# Substitutions in a nanobody directed at an acylphosphatase

Our target is the acylphosphatase from Sinobacterium: MTNTMGTIHGVISGKVQGVWYRRFVEHEAGLYDIHGYAKNLDNGSVEIMLTGEAEQLHEMVKQLIVGPENSRVDKIEITPQRYTELEGFQIL

We start from this nanobody, numbered sequentially along its chain: EVKLVESGGGLVQPGGSLRLSCAASGSTSILYLMGWYRQTPGKQRDLVADISNSGSTDYGDSVKGRFTISRDNTKNTVYLQMNSLKPEDTAVYYCYGSINGRIFYWGQGTQVTVSS

Here is the predicted structure of the unmutated complex.
């Protein structure tokens, strides 16, 4: 019936650059109808901004802990954000 | 099992162009992701470019503006147009792909040599 929309900001640490982690995030976002971006940070982490239904965001984050083969996720820091409508998904 | 076969490598003079192709077989579905990385002996692999089945592209900084990636989803084939080639582009270029963004497949590699 009614679904709560939300936006989250995240920083993923570990072996997450050079292993197609941002492309993995893009693929998962498509499955959950979530929009936003994934960006490589200078410190080797990946920043995400994800907008969609709260329940789908929760399920997607569970998958981000796993990551693609050859990655190693050491930490995911998630911070709720004020809802922001984002279109599409960008690899930055 | 997905199999990737590259073609189009070779020897070219600085400033020249080459077009690489890579075809995927053994998959009944369109690959989500196809792309290229390159390897020079003694250096870490260098992500060149990739493209999703929806056309979303990503380029390495060193090739941006000179290389163009494209794909034909009906053939599960990815193309890399390499223009303004430089000696530092010399490497073995490997095609890669993924059905789902989690499991990746790699080709055998094709040598690109930009002679000085």
């Amino acid at each position: 019936m009614t679904n709560t929309m939300g936006t989250i900001h995240g920083v993923i640490s570990g072996k997450v650059q050079g292993v197609w982690y941002r492309r993995f995030v893009e693929h998962e976002a498509g499955l959950y109808d979530i929009h936003g971006y994934a960006k490589n940070l200078d410190n080797g982490s990946v920043e995400i901004m994800l907008t969609g239904e709260a329940e789908q965001l929760h399920e997607m984050v569970k998958q981000l802990i796993v990551g693609p083969e050859n990655s190693r996720v050491d930490k995911i820091e998630i911070t709720p954000q004020r809802y922001t409508e984002l279109e599409g998904f960008q690899i930055l | 099992e997905v199999k990737l076969v590259e073609s189009g490598g070779g020897l070219v003079q600085p400033g020249g162009s080459l077009r690489l192709s890579c075809a995927a077989s053994g998959s009944t579905s369109i690959l989500y992701l196809m792309g290229w990385y390159r390897q020079t002996p003694g250096k870490q692999r260098d992500l060149v470019a990739d493209i999703s089945n929806s056309g979303s592209t990503d380029y390495g900084d060193s090739v941006k503006g000179r290389f163009t990636i494209s794909r034909d989803n009906t053939k599960n084939t990815v193309y890399l147009q390499m223009n303004s080639l430089k000696p530092e582009d010399t490497a073995v270029y490997y095609c890669y792909g993924s059905i789902n963004g989690r499991i990746f497949y790699w080709g055998q590699g094709t040598q690109v040599t930009v002679s000085s």

None of these binders has been made or tested, so every structure and every effect on binding is a prediction.

## Ser56 to Thr, Gly101 to Pro and Ile103 to Lys

We begin by changing the nanobody's Ser56 to Thr in CDR2, and Gly101 to Pro and Ile103 to Lys in CDR3. The modelled interface improves, and this mutant becomes the template, the best design so far, on which we build.

The starting nanobody has no reliable placement on the target, but this one does. Thr56 hydrogen-bonds to the target's Arg23 and Glu26, Pro101 rests against the target's Phe24 and His27, and Lys103 makes no lasting contact. Since the substitutions arrive together, we cannot credit any one of them.

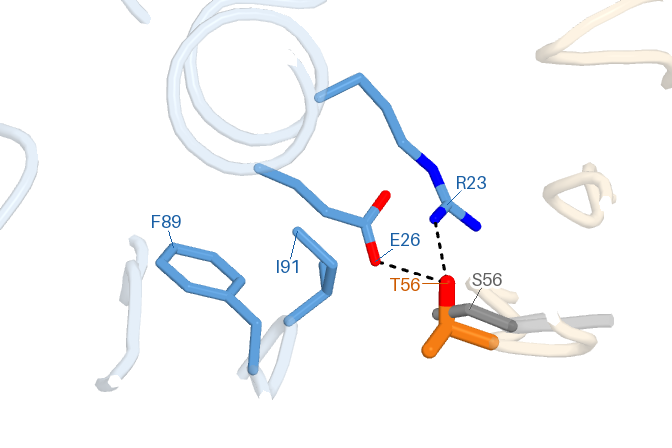
Ser56 to Thr near target Arg23 and Glu26, with the old side chain gray, the new one orange and target residues blue. In every panel, a dashed line is a polar contact in that particular model; the text follows the consensus of the predictions, so the two can differ.

## Tyr32 to Thr, Asp50 to Glu and Ser52 to Asp

Now we combine Tyr32 to Thr, Asp50 to Glu and Ser52 to Asp. The mutant scores far below the template.

In the template, Tyr32 hydrogen-bonds to the target's helix, Asp50 forms a salt bridge with target Arg23, and Ser52 only grazes the surface. The mutant cannot be placed with confidence. Disturbing those polar bonds is a plausible cause, though we cannot apportion the blame.

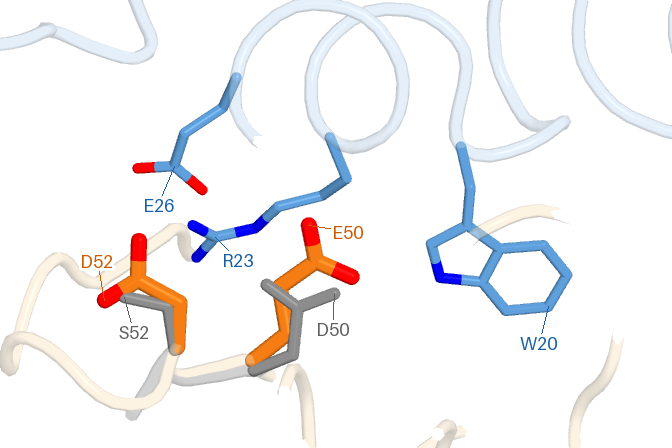
Asp50 to Glu and Ser52 to Asp, laid onto the template's pose, with target Trp20, Arg23 and Glu26.

## Tyr32 to Gln

Take Tyr32 to Gln on its own, in CDR1. The modelled interface deteriorates sharply.

Tyrosine hydrogen-bonds to the target's Glu26 and to the backbone of its Arg23, while lying against its His27. Glutamine can form hydrogen bonds too, but it is flexible and has no ring, and no dependable arrangement of the complex emerges.

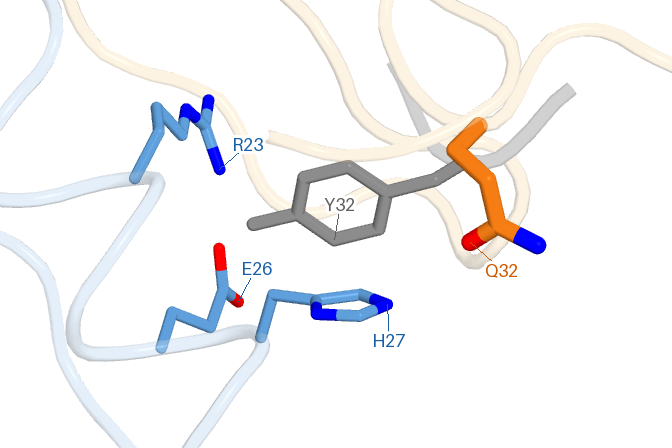
Tyr32 to Gln, with target Arg23, Glu26 and His27.

## Tyr32 to Asn

What about Tyr32 to Asn? This mutant also scores far below the template.

With the shorter amide, the nanobody's position is again uncertain. Polarity alone seems insufficient here: the site probably needs both tyrosine's reach and its flat face against the target's His27.

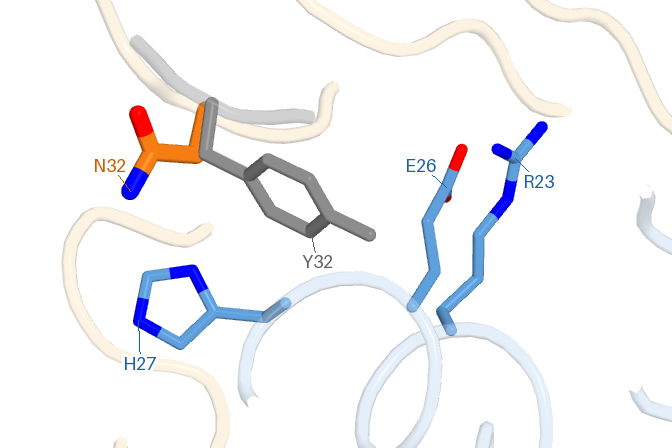
Tyr32 to Asn, with target Arg23, Glu26 and His27.

## Pro101 to Gly

Changing Pro101 to Gly restores the starting residue. The modelled interface improves, and we have a new template.

Where proline presses on the target's Phe24 and His27, glycine merely brushes its Phe24 and Pro68. But look at the neighbours. The backbone of our Asn100 now bonds to target His27, and our Arg102 gains a salt bridge with target Glu28 and a backbone-to-backbone hydrogen bond with target Glu69. Removing the rigid ring probably lets the loop settle, outweighing the loss of Tyr37's contact with target Trp20 and Thr56's side-chain bond to target Arg23.

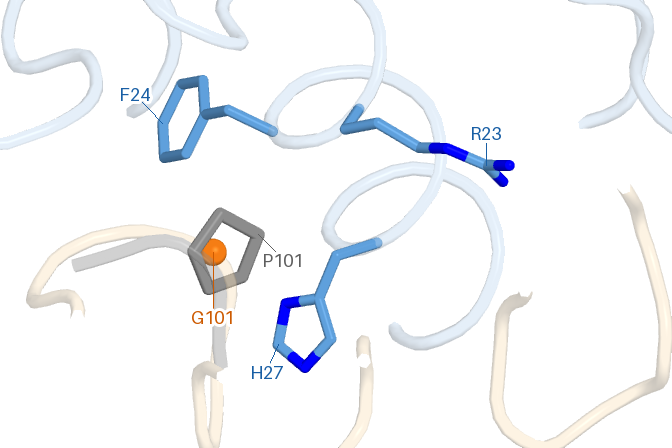
Pro101 to Gly, with target Arg23, Phe24 and His27.

## Leu33 to Met

Back in CDR1, we change Leu33 to Met, and the modelled interface deteriorates badly.

Leucine sits against the target's Arg23, whose long side chain offers nonpolar surface as well as charge. Methionine is also hydrophobic, yet it gives no convincing complex. Its longer, more mobile chain may support that arginine less well.

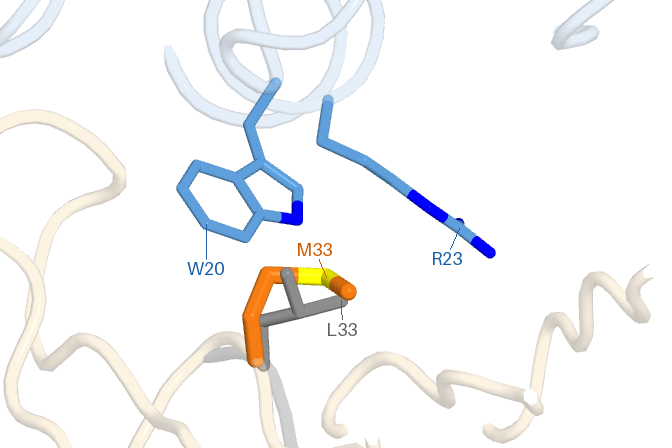
Leu33 to Met, with target Trp20 and Arg23.

## Asn100 to Gln

With Asn100 to Gln, in CDR3, the mutant scores below the template.

Both residues bond to the target's His27 through their backbone, and glutamine adds packing against it. So an extra contact need not mean a better design, and these contacts do not explain the decline.

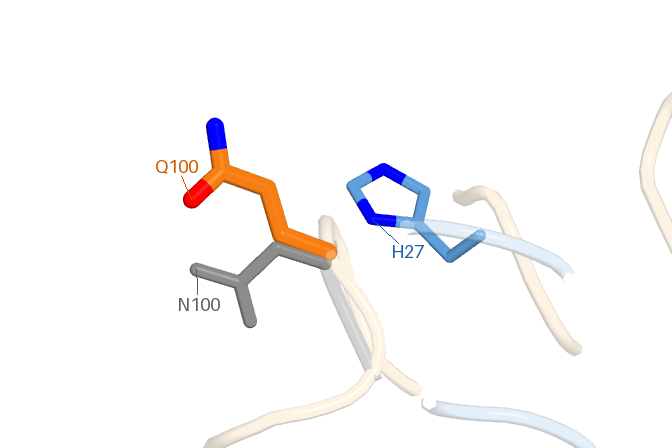
Asn100 to Gln, with target His27.

## Asn100 to Asp

With Asn100 to Asp, the mutant scores above the template and replaces it.

The backbone bond to target His27 stays, and our framework residue Tyr37 regains its contact with target Trp20. Aspartate keeps asparagine's size and adds a negative charge, which might suit the nearby histidine, although no salt bridge appears.

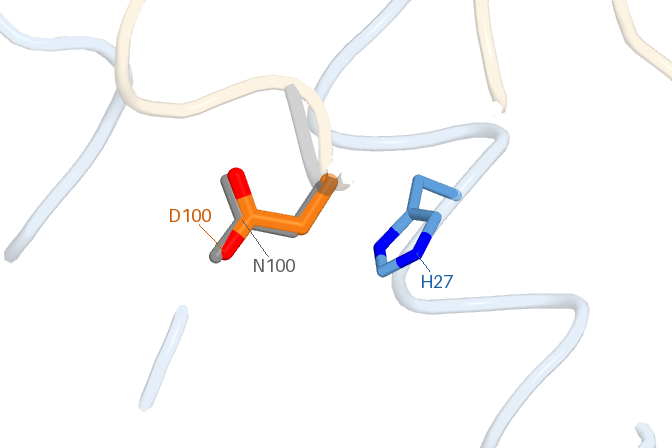
Asn100 to Asp, with target His27.

## Tyr32 to Trp, Ser52 to Phe and Arg102 to Leu

Here we put together Tyr32 to Trp, Ser52 to Phe and Arg102 to Leu. The modelled interface deteriorates severely.

No reliable binding mode remains. Tryptophan lacks tyrosine's hydroxyl, phenylalanine adds bulk beside the target's Arg23 and Glu26, and leucine cannot reproduce arginine's bonds to the target's Glu28 and Gln63. Any of these could be responsible.

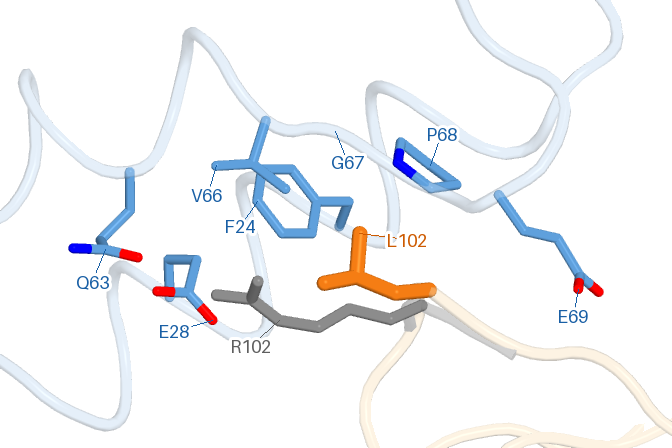
Arg102 to Leu, laid onto the template's pose, with target Phe24, Glu28, Gln63 and Glu69.

## Thr56 to Ser

Suppose we return Thr56 to Ser. The mutant scores about level with the template, so we keep threonine.

Serine retains the backbone bond to target Arg23 and the hydrogen bond to target Glu26, trading packing on that glutamate for a side-chain bond to the arginine. The shared hydroxyl appears to matter more than threonine's methyl group.

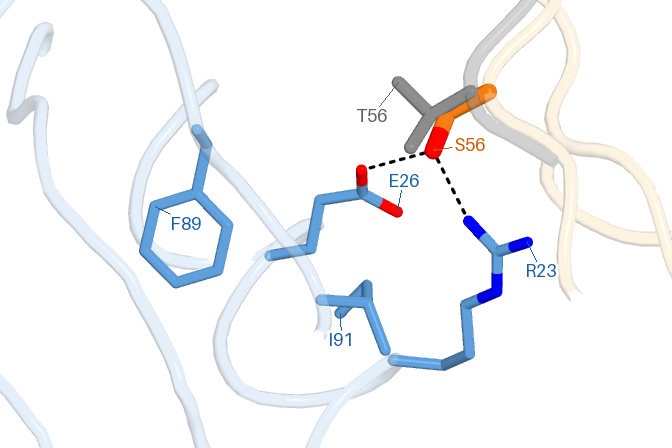
Thr56 to Ser, with target Arg23, Glu26, Phe89 and Ile91.

## Arg102 to Ile

Changing Arg102 to Ile gives a mutant that scores far below the template.

Isoleucine keeps the contact with target Phe24 and the backbone bond with target Glu69, and even picks up target Val66. However, the salt bridge to target Glu28 and the hydrogen bond to target Gln63 vanish, and our Lys103 loses the contact it has by now with Glu69. Hydrophobic packing apparently cannot replace the charged tip.

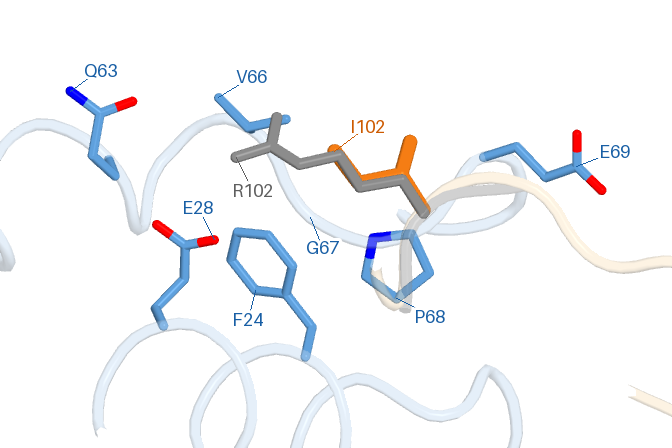
Arg102 to Ile, with target Phe24, Glu28, Gln63, Val66 and Glu69.

## Leu33 to Tyr

When we change Leu33 to Tyr, the modelled interface deteriorates greatly.

Leucine's contact with the target's Arg23 gives way to a complex with no settled geometry. A large aromatic ring may simply not fit the space that leucine fills.

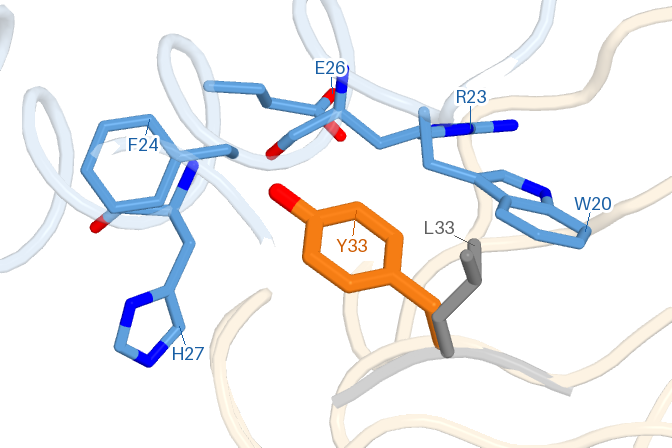
Leu33 to Tyr, laid onto the template's pose, with target Trp20, Arg23, Phe24, Glu26 and His27.

## Asp50 to Ser

Turning to CDR2, we change Asp50 to Ser. This scores far below the template.

Aspartate holds the target's Arg23 through both a backbone hydrogen bond and a salt bridge. Serine has no charge, and the nanobody no longer docks convincingly, which suggests that this ion pair is an anchor.

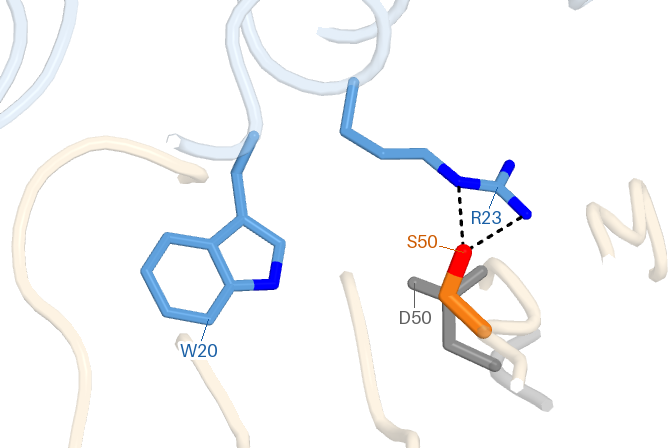
Asp50 to Ser, with target Trp20 and Arg23.

## Leu33 to Ile

Now consider Leu33 to Ile. The modelled interface deteriorates by a wide margin.

Isoleucine still lies against the target's Arg23, so the contacts do not account for the loss. Taken with methionine and tyrosine, the result suggests that leucine's exact shape matters, down to where it branches.

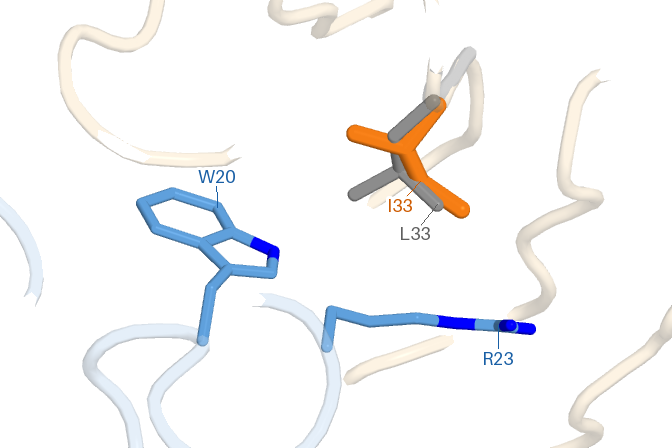
Leu33 to Ile, with target Trp20 and Arg23.

## Leu33 to Ile, Ser52 to Ala and Asp100 to Gly

This mutant carries Leu33 to Ile, Ser52 to Ala and Asp100 to Gly, and it scores far below the template.

The original residues meet the target's Arg23, Glu26 and His27, whereas the mutant has no trustworthy placement. We know that Ile33 is costly by itself, so we learn little about its companions.

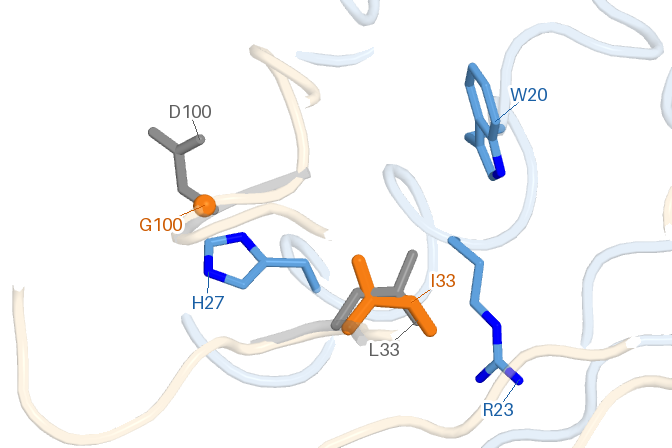
Leu33 to Ile and Asp100 to Gly, with target Trp20, Arg23 and His27.

## Asp100 to Gly

And Asp100 to Gly alone? The modelled interface deteriorates steeply.

The backbone bond to target His27 survives, leaving no obvious cause among the contacts. Glycine may loosen the loop or give up a useful charge. Of the residues tried here, the short, acidic one fares best.

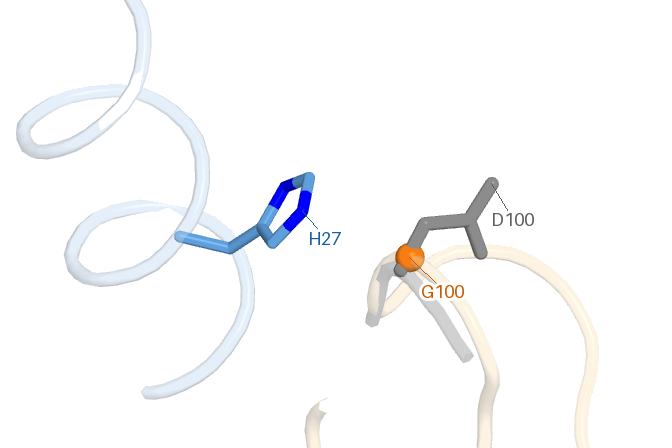
Asp100 to Gly, with target His27.

## Gly101 to Ala

One position along, we change Gly101 to Ala. The modelled interface improves, and this becomes our template.

Glycine only skims the target's Phe24, while alanine packs against it. A methyl group plausibly supplies nonpolar contact without proline's constraint on the backbone.

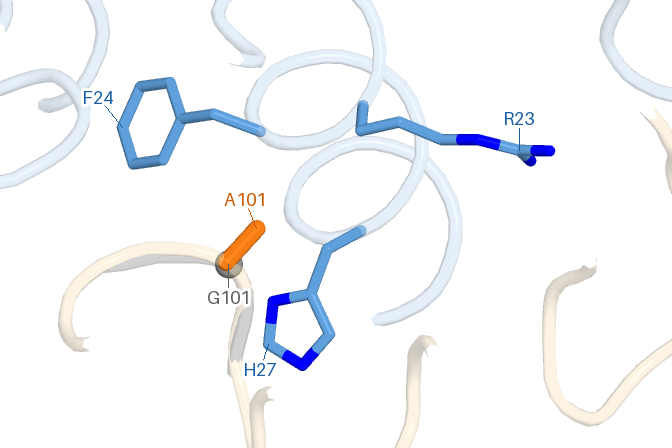
Gly101 to Ala, with target Arg23, Phe24 and His27.

## Asp50 to Asn, Tyr96 to Asp and Arg102 to Ser

Together, Asp50 to Asn, Tyr96 to Asp and Arg102 to Ser score far below the template.

These substitutions remove the charges that pair with the target's Arg23 and Glu28, along with a tyrosine that both packs against and hydrogen-bonds to the target's Trp20. The complex becomes ill-defined, and we cannot separate the contributions.

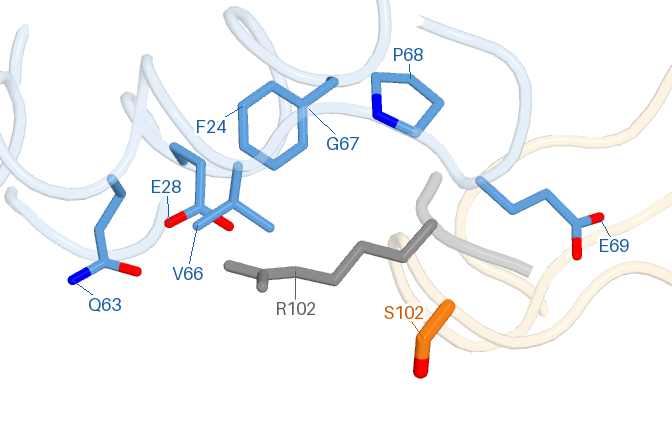
Arg102 to Ser, laid onto the template's pose, with target Phe24, Glu28 and Glu69.

## Ala101 to Pro

We change Ala101 to Pro, and the modelled interface deteriorates sharply.

Proline touches the target's His27 as well as its Phe24, but our Arg102 and Phe104 both lose their backbone hydrogen bonds to target Glu69. As before, proline seems to gain local packing at the expense of the rest of the loop.

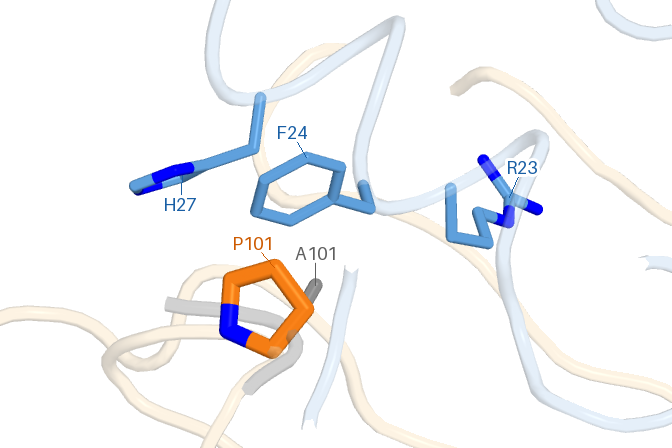
Ala101 to Pro, with target Arg23, Phe24 and His27.

## The design with Thr56, Asp100, Ala101 and Lys103

Our best design carries Ser56 to Thr, Asn100 to Asp, Gly101 to Ala and Ile103 to Lys. It scores far above the starting nanobody, and its interface is predicted with confidence.

Here is its sequence: EVKLVESGGGLVQPGGSLRLSCAASGSTSILYLMGWYRQTPGKQRDLVADISNSGTTDYGDSVKGRFTISRDNTKNTVYLQMNSLKPEDTAVYYCYGSIDARKFYWGQGTQVTVSS

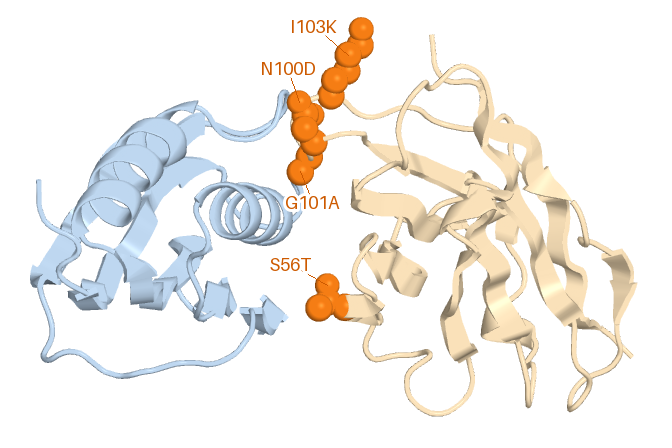
The whole final complex, with the target pale blue, the nanobody pale orange and side chains that differ from the start as orange spheres.

So what does this target want? Around its Arg23, Glu26 and His27, the predictions favor a binder with tyrosine at 32, leucine at 33, aspartate at 50 and a small hydroxyl-bearing residue at 56. In CDR3, they favor aspartate at 100, alanine at 101 against target Phe24, and arginine at 102 reaching target Glu28, with the loop's backbone bonded to target Glu69.

The final model also surrounds target Trp20 with the binder's aromatic Tyr37, Tyr96, Phe104 and Trp106, pairs Asp58 with target Arg22, and rests Lys103 on target Glu69, though none of these binder residues is varied alone.

The predictions argue against proline at 101, glycine or glutamine at 100, removing the charge at 50 or 102, and replacing Tyr32 with an amide or Leu33 with even a close relative.